Side-chain swaps in a minibinder against a TIGR01244 family phosphatase

The starting design was an 85-residue helical minibinder set against a TIGR01244 family phosphatase from Alphaproteobacteria. All structures and outcomes here came from computational prediction, so real binding may differ.

Target: MNIRQITDTFAVAPQIGYKDMDRLARAGFTTIINNRPDGEEASQPTSAALAKAAKKAGLTYHHIPIRPGRATAEDKARFRDILENADGPVLAFCRSGMRAHSLYRSATRGPGLFSRLFAKLSGRKN

Starting binder: EDILEKLILAAEIVAEEAEEEEIEELGEDMYEVIQDNPELFDRVVEAFAREYGIDSEDEIIDHEDEIYEWFMDNIIERLKEAMEQ

Here is the predicted structure of the unmutated complex.
């Protein structure tokens, strides 16, 4: 299990398994966010199975499935709300951790230069 | 009109006055916007697919990390060239 620490209280990881939940709880995590849609790989555990394992380990579990390039404002708001209300460190995962990390940046940072420029250009082009 | 090309041009202008260590962050900031906007993401995916002969959206999930690395390699090269101009 390959955890990347982003801040003192937030980390990302590639796909985790139901057997990882006890280890995550012992490491001090309180909250798991699954950013991966069910069915991306044949061997992938379902969100329901992971939620059940998280509950048994005493972890709070959320599923915010994100397809690459398809995160919505609602997804970001949900993610931010979970971070703000978490009782301790949060681990978010997807296939590689990249979607989870990108969602974290987007949910916790204000609009940057390129976000503002895109809004202007797309409004003009639409 | 190609919004992605305009964003790349803007990034190159910013890079002209950037330090080398800022180039990677600039590319990451750009990719964040691409991932948040389907029309931009789809343009990047199309370019990747054309270069590597990938023909279906079903295969894109399998290449998520490769698309990111490919874009970052290309954009960092362009931004470094702009910085050195």
């Amino acid at each position: 299990m390959n955890i990347r620490q982003i801040t003192d209280t937030f980390a990302v990881a590639p796909q985790i398994g139901y057997k990882d939940m006890d280890r995550l709880a012992r490491a001090g995590f309180t909250t798991i966010i699954n950013n991966r849609p069910d069915g991306e790989e044949a061997s992938q555990p379902t969100s329901a199975a992971l939620a059940k394992a998280a509950k048994k380990a005493g972890l709070t579990y959320h599923h915010i499935p994100i397809r690459p390039g398809r995160a919505t404002a609602e997804d970001k708001a949900r993610f931010r709300d979970i971070l703000e209300n978490a009782d301790g460190p949060v681990l978010a995962f997807c296939r590689s951790g990249m979607r989870a990390h990108s969602l974290y940046r987007s949910a916790t940072r204000g609009p940057g230069l390129f976000s503002r420029l895109f809004a202007k250009l797309s409004g003009r082009k639409n | 009109e190609d919004i992605l090309e305009k964003l790349i041009l803007a990034a190159e202008i910013v890079a002209e006055e950037a330090e080398e260590e800022e180039i990677e962050e600039l590319g990451e900031d750009m990719y964040e916007v691409i991932q948040d906007n389907p029309e931009l993401f789809d343009r990047v995916v199309e370019a990747f697919a054309r270069e590597y002969g990938i023909d279906s959206e079903d295969e894109i999930i399998d290449h998520e990390d490769e698309i990111y690395e490919w874009f970052m390699d290309n954009i960092i090269e362009r931004l470094k060239e702009a910085m050195e101009q």

Binder helices 1 to 3 gathered around a hydrophobic target helix bearing F114, L117, F118 and L121. Acidic residues on helix 2 faced target R105, R109 and K76, while helices 3 and 4 covered the target's P68–R70 loop and the region around M98. Each mutant was compared with the parent, meaning the best design so far, and swaps always refer to binder positions.

1. D65→L made no real difference in the prediction. On helix 4, the aspartate had hydrogen-bonded to target S96, whereas leucine only grazed target M98. That hydrogen bond seemed dispensable here, and the parent stayed.

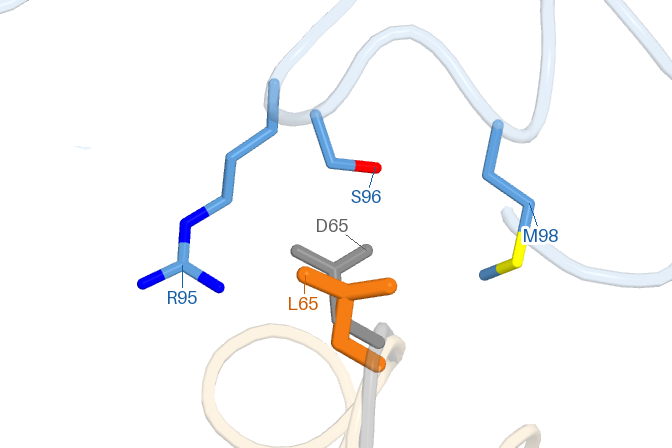
D65→L near target R95, S96 and M98, with the old side chain gray, the new one orange and target residues blue. Each close-up shows one of several predicted models, with close polar atoms joined by dashes; the text goes by what most predictions agree on, which may be fewer bonds.

2. M30→G/E39→A came out behind. M30 on helix 2 had rested against target F114, and E39 on helix 3 against target F118. The mutant could not be placed with confidence. Both swaps trimmed side chains that covered aromatic rings, and glycine can destabilize a helix, but their effects could not be separated.

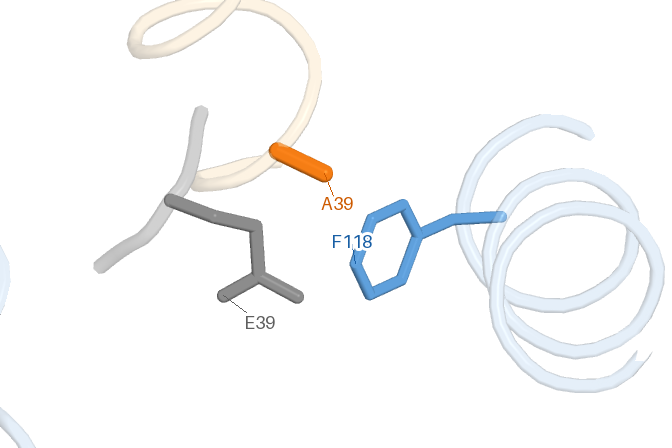
E39→A beside target F118, with the mutant laid onto the parent's pose.

3. E64→Q was a predicted loss. This helix 4 glutamate had lain against target P68, M98 and R99, forming a salt bridge with the arginine. The mutant's placement was uncertain. Glutamine may have given up the charge attraction without offering more surface in return.

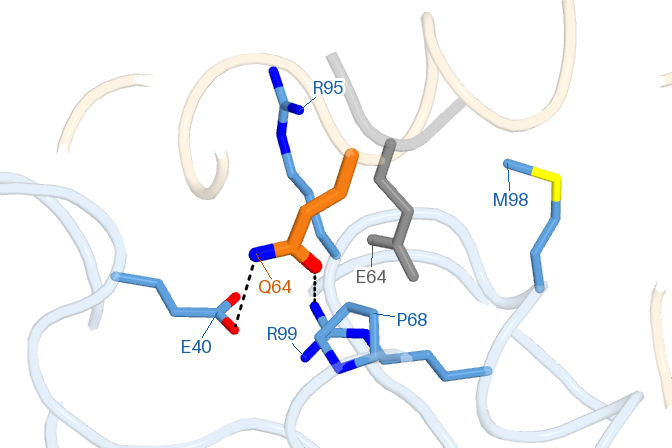
E64→Q among target E40, P68, R95, M98 and R99.

4. V33→I finished about level with the parent and was not kept. The helix 2 valine had touched target F114, S115 and F118, while isoleucine kept only F114. The binder shifted, with its V14 reaching target F114 and L117 as I3 and K6 left target L121, which looked like an even trade.

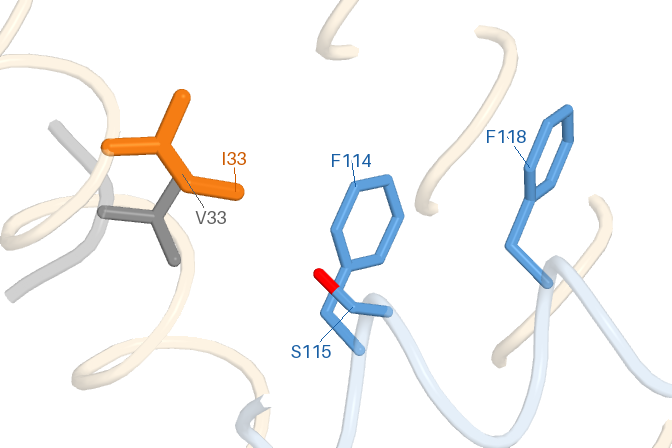
V33→I beside target F114, S115 and F118.

5. D36→F came out far ahead in the prediction and became the parent. On helix 2, the aspartate had made a salt bridge with target K76 and a hydrogen bond with S106. Phenylalanine instead nestled among target A71, T72, K76, L103 and S106. The site apparently offered a largely nonpolar pocket, where burying a ring was worth more than the polar bonds it replaced.

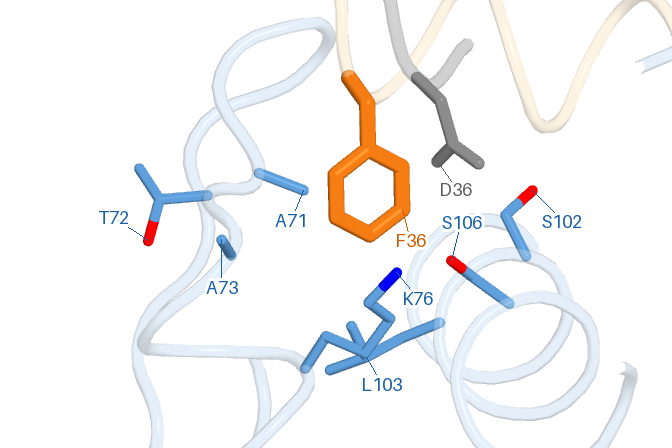
D36→F among target A71, T72, K76, L103 and S106.

6. D29→E/E64→W gave a predicted gain, and both swaps were carried forward. D29 on helix 2 had paired with target R105 and touched F114. The longer glutamate stayed on F114 and reached the backbone of target G112 and S115, hydrogen-bonding near the start of a helix, where a carboxylate is often well suited. Position 64 exchanged its salt bridge with target R99 for tryptophan packing on P68. Binder E28 also picked up target R4, and Y31 settled against target M98 and S102. This mutant alone could not divide the credit.

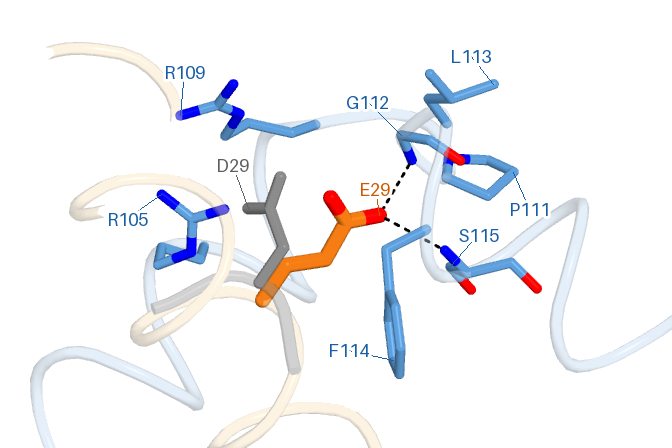
D29→E near target R105, R109, G112, F114 and S115.

7. E32→D/D65→R brought a large predicted loss. E32 on helix 2 had hydrogen-bonded to the target's S106 backbone, while the shorter aspartate bonded to S102 instead, keeping the salt bridge with R105. Arginine at 65 still touched target S96 and M98 but lacked the hydrogen bond to S96. Binder E25 and E28 also lost salt bridges. Either swap could have been responsible.

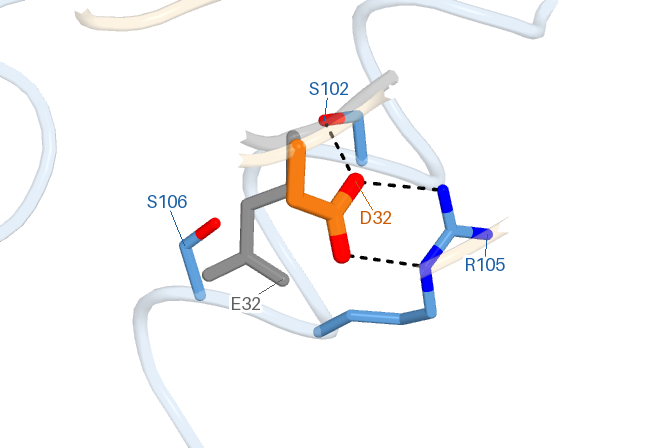
E32→D beside target S102, R105 and S106.

8. With E32→D/P38→G, the prediction was essentially unchanged, and the parent stayed. D32 again bonded to target S102 and R105. On helix 3, proline's packing against target R70 gave way to a hydrogen bond from the glycine backbone. The same E25 and E28 salt bridges disappeared, so their loss was probably not the main problem in mutant 7.

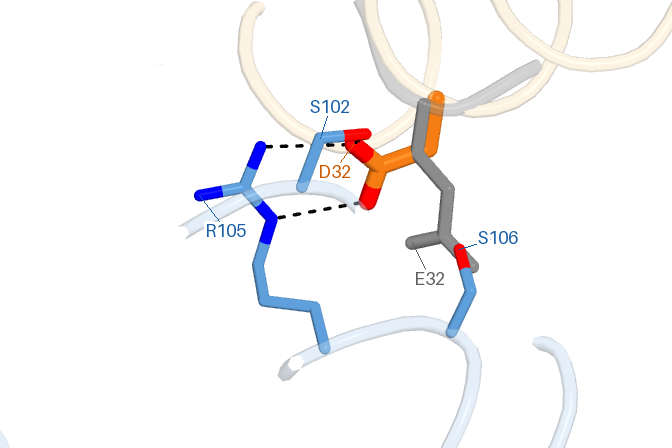
E32→D with target S102, R105 and S106.

9. F41→Y fell behind the parent. Both rings sat on target P68 and G69 from helix 3, and the added hydroxyl found no hydrogen bond on the target. Elsewhere, binder E28 lost target R4, and E29 lost its bond to target G112. A polar tip may have been unwelcome, though the local contacts did not explain the result.

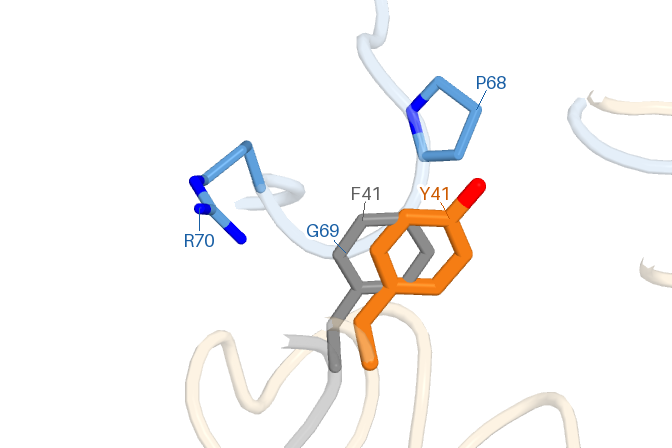
F41→Y against target P68, G69 and R70.

10. D65→R on its own came out far behind. The aspartate's hydrogen bond to target S96 went, arginine merely brushed M98, and binder E69 lost touch with M98 too. Since leucine had been tolerated in the starting design, the likelier cause was a long, positive side chain near target R95 and R99. This swap could also account for mutant 7.

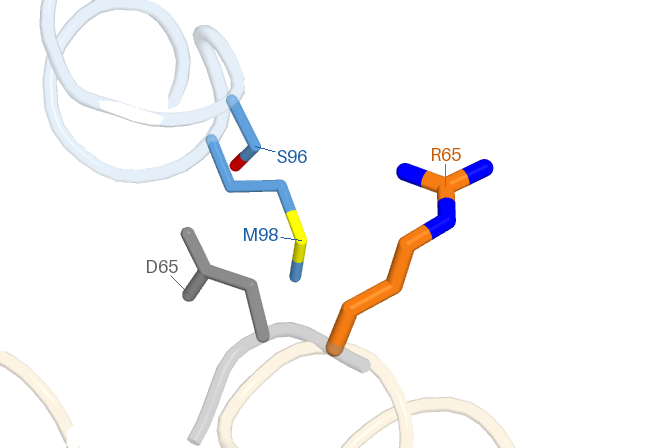
D65→R beside target S96 and M98.

11. The predicted loss for V33→I/D65→R was also large. Isoleucine kept target F114 and F118 but left S115, arginine touched only target M98, and binder E29 came away from target G112. Given the previous mutant, R65 was the probable cause, and I33 did not rescue it.

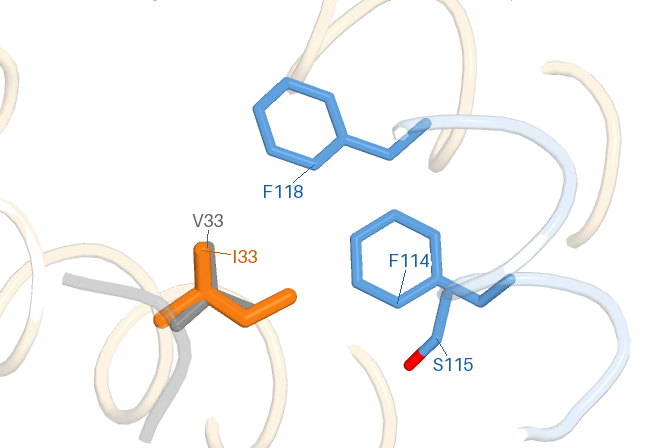
V33→I next to target F114, S115 and F118.

12. W64→E put the design far behind in the prediction. Glutamate regained target M98 and the salt bridge with R99, but gave up tryptophan's contact with P68. Binder E28 and E29 also lost target R4 and G112. This reversal showed that W64 mattered in this parent, perhaps because its broad ring on the proline steadied the whole interface.

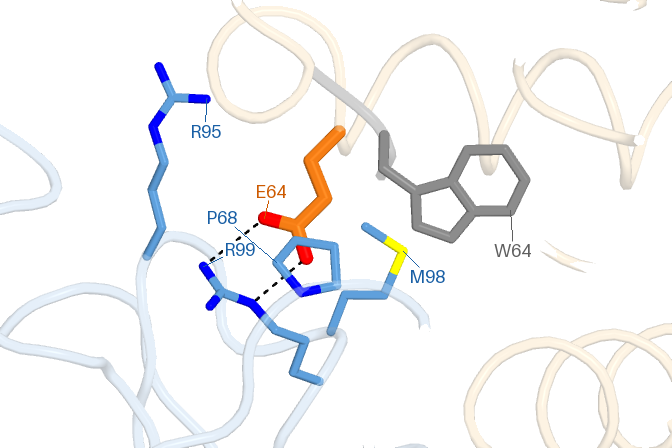
W64→E among target P68, R95, M98 and R99.

13. I13→L/W64→E was a predicted loss. On helix 1, leucine touched target L117 just as isoleucine had, while E64 again traded target P68 for M98 and R99. The drop was smaller than with W64→E alone, but the contacts at position 13 gave no reason why.

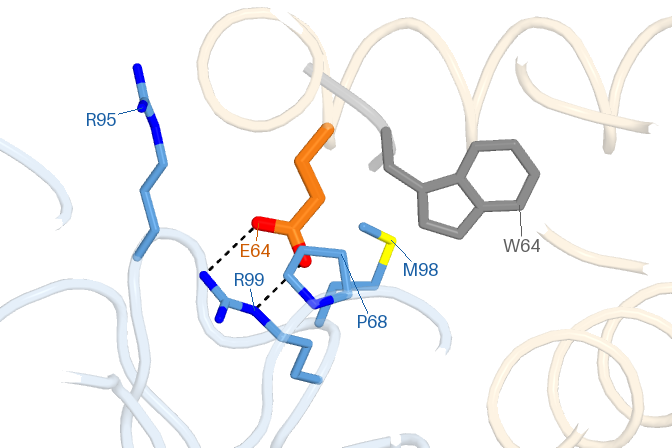
W64→E near target P68, R95, M98 and R99.

14. Y31→F/L40→P came out well behind, by a large margin. Y31 on helix 2 had lain on target M98 and S102, and L40 on helix 3 had covered target F118. Neither replacement held a consistent contact with the target. Proline may have distorted its helix, but the missing tyrosine hydroxyl could also have mattered.

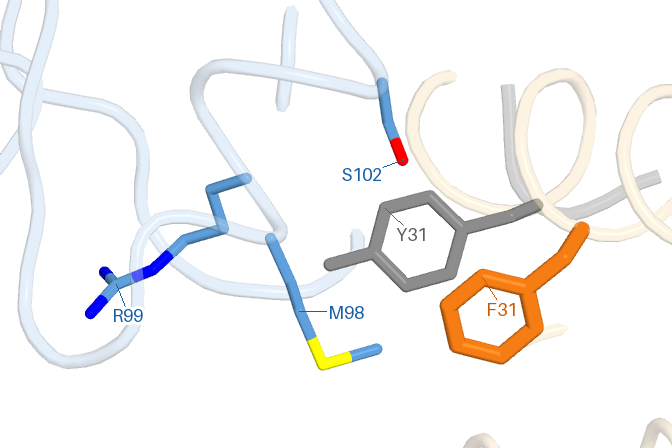
Y31→F near target M98, R99 and S102.

15. For I3→A/V33→I, the prediction showed a loss. I3 on helix 1 had packed against target F118, which alanine scarcely reached, while I33 kept all of valine's partners. Since V33→I had been neutral in the starting design, thinner cover over F118 was the likelier explanation.

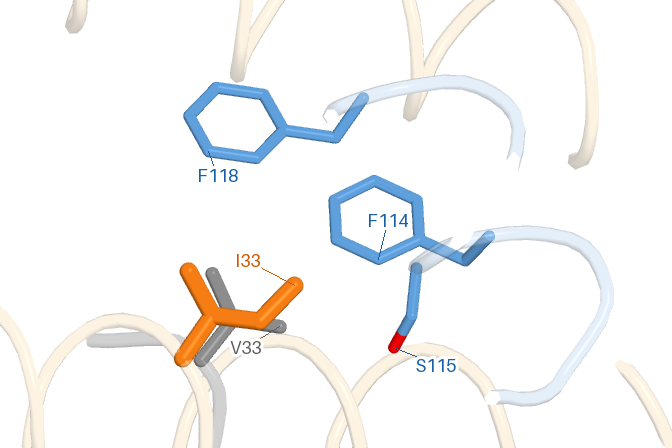
V33→I facing target F114, S115 and F118.

16. E29→F produced a large predicted loss. Phenylalanine lay against target R109 and F114 but could not replace the glutamate's hydrogen bonds to the G112 and S115 backbone. The binder shifted, and its I3, K6 and L7 lost contacts along the hydrophobic target helix. This position seemed to need a hydrogen-bond acceptor more than extra nonpolar surface.

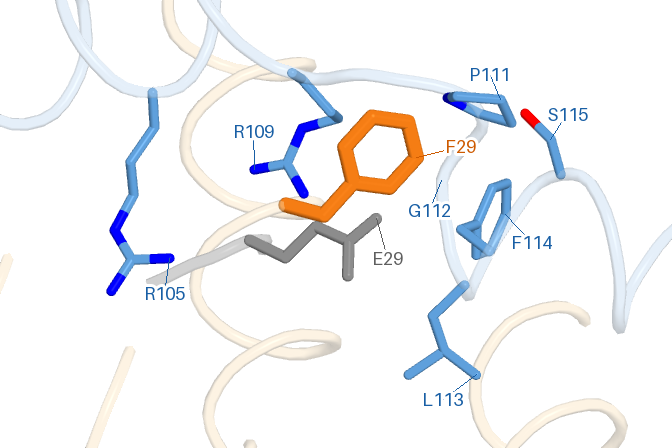
E29→F near target R105, R109, G112, F114 and S115.

The best design overall was mutant 6, carrying D29→E/D36→F/E64→W. It came out far ahead of the start in the prediction, with a confidently modelled interface.

Final binder: EDILEKLILAAEIVAEEAEEEEIEELGEEMYEVIQFNPELFDRVVEAFAREYGIDSEDEIIDHWDEIYEWFMDNIIERLKEAMEQ

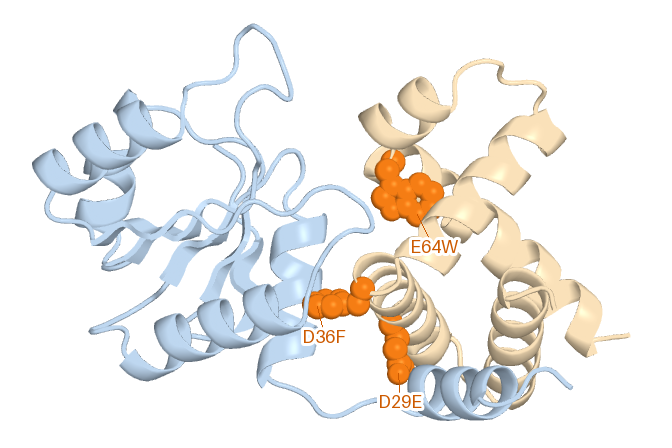
The final complex, with the target pale blue, the binder pale orange and side chains that differ from the start as orange spheres.

The predictions favored aromatic side chains at two sites that began with salt bridges: binder F36 in the pocket by target A71 and L103, and binder W64 on target P68. They also favored phenylalanine over tyrosine at binder position 41. Binder I3, L7, M30, V33 and L40 covered target F114 and F118, and mutants that trimmed this cover fell behind, though always with a second swap present.

On the polar side, the predictions favored glutamate at binder position 29, within reach of the target's G112 and S115 backbone, while either acid at position 32 could pair with target R105. The swaps they argued against most strongly were arginine at 65, phenylalanine at 29, a return to glutamate at 64, and the combination of phenylalanine at 31 with proline at 40.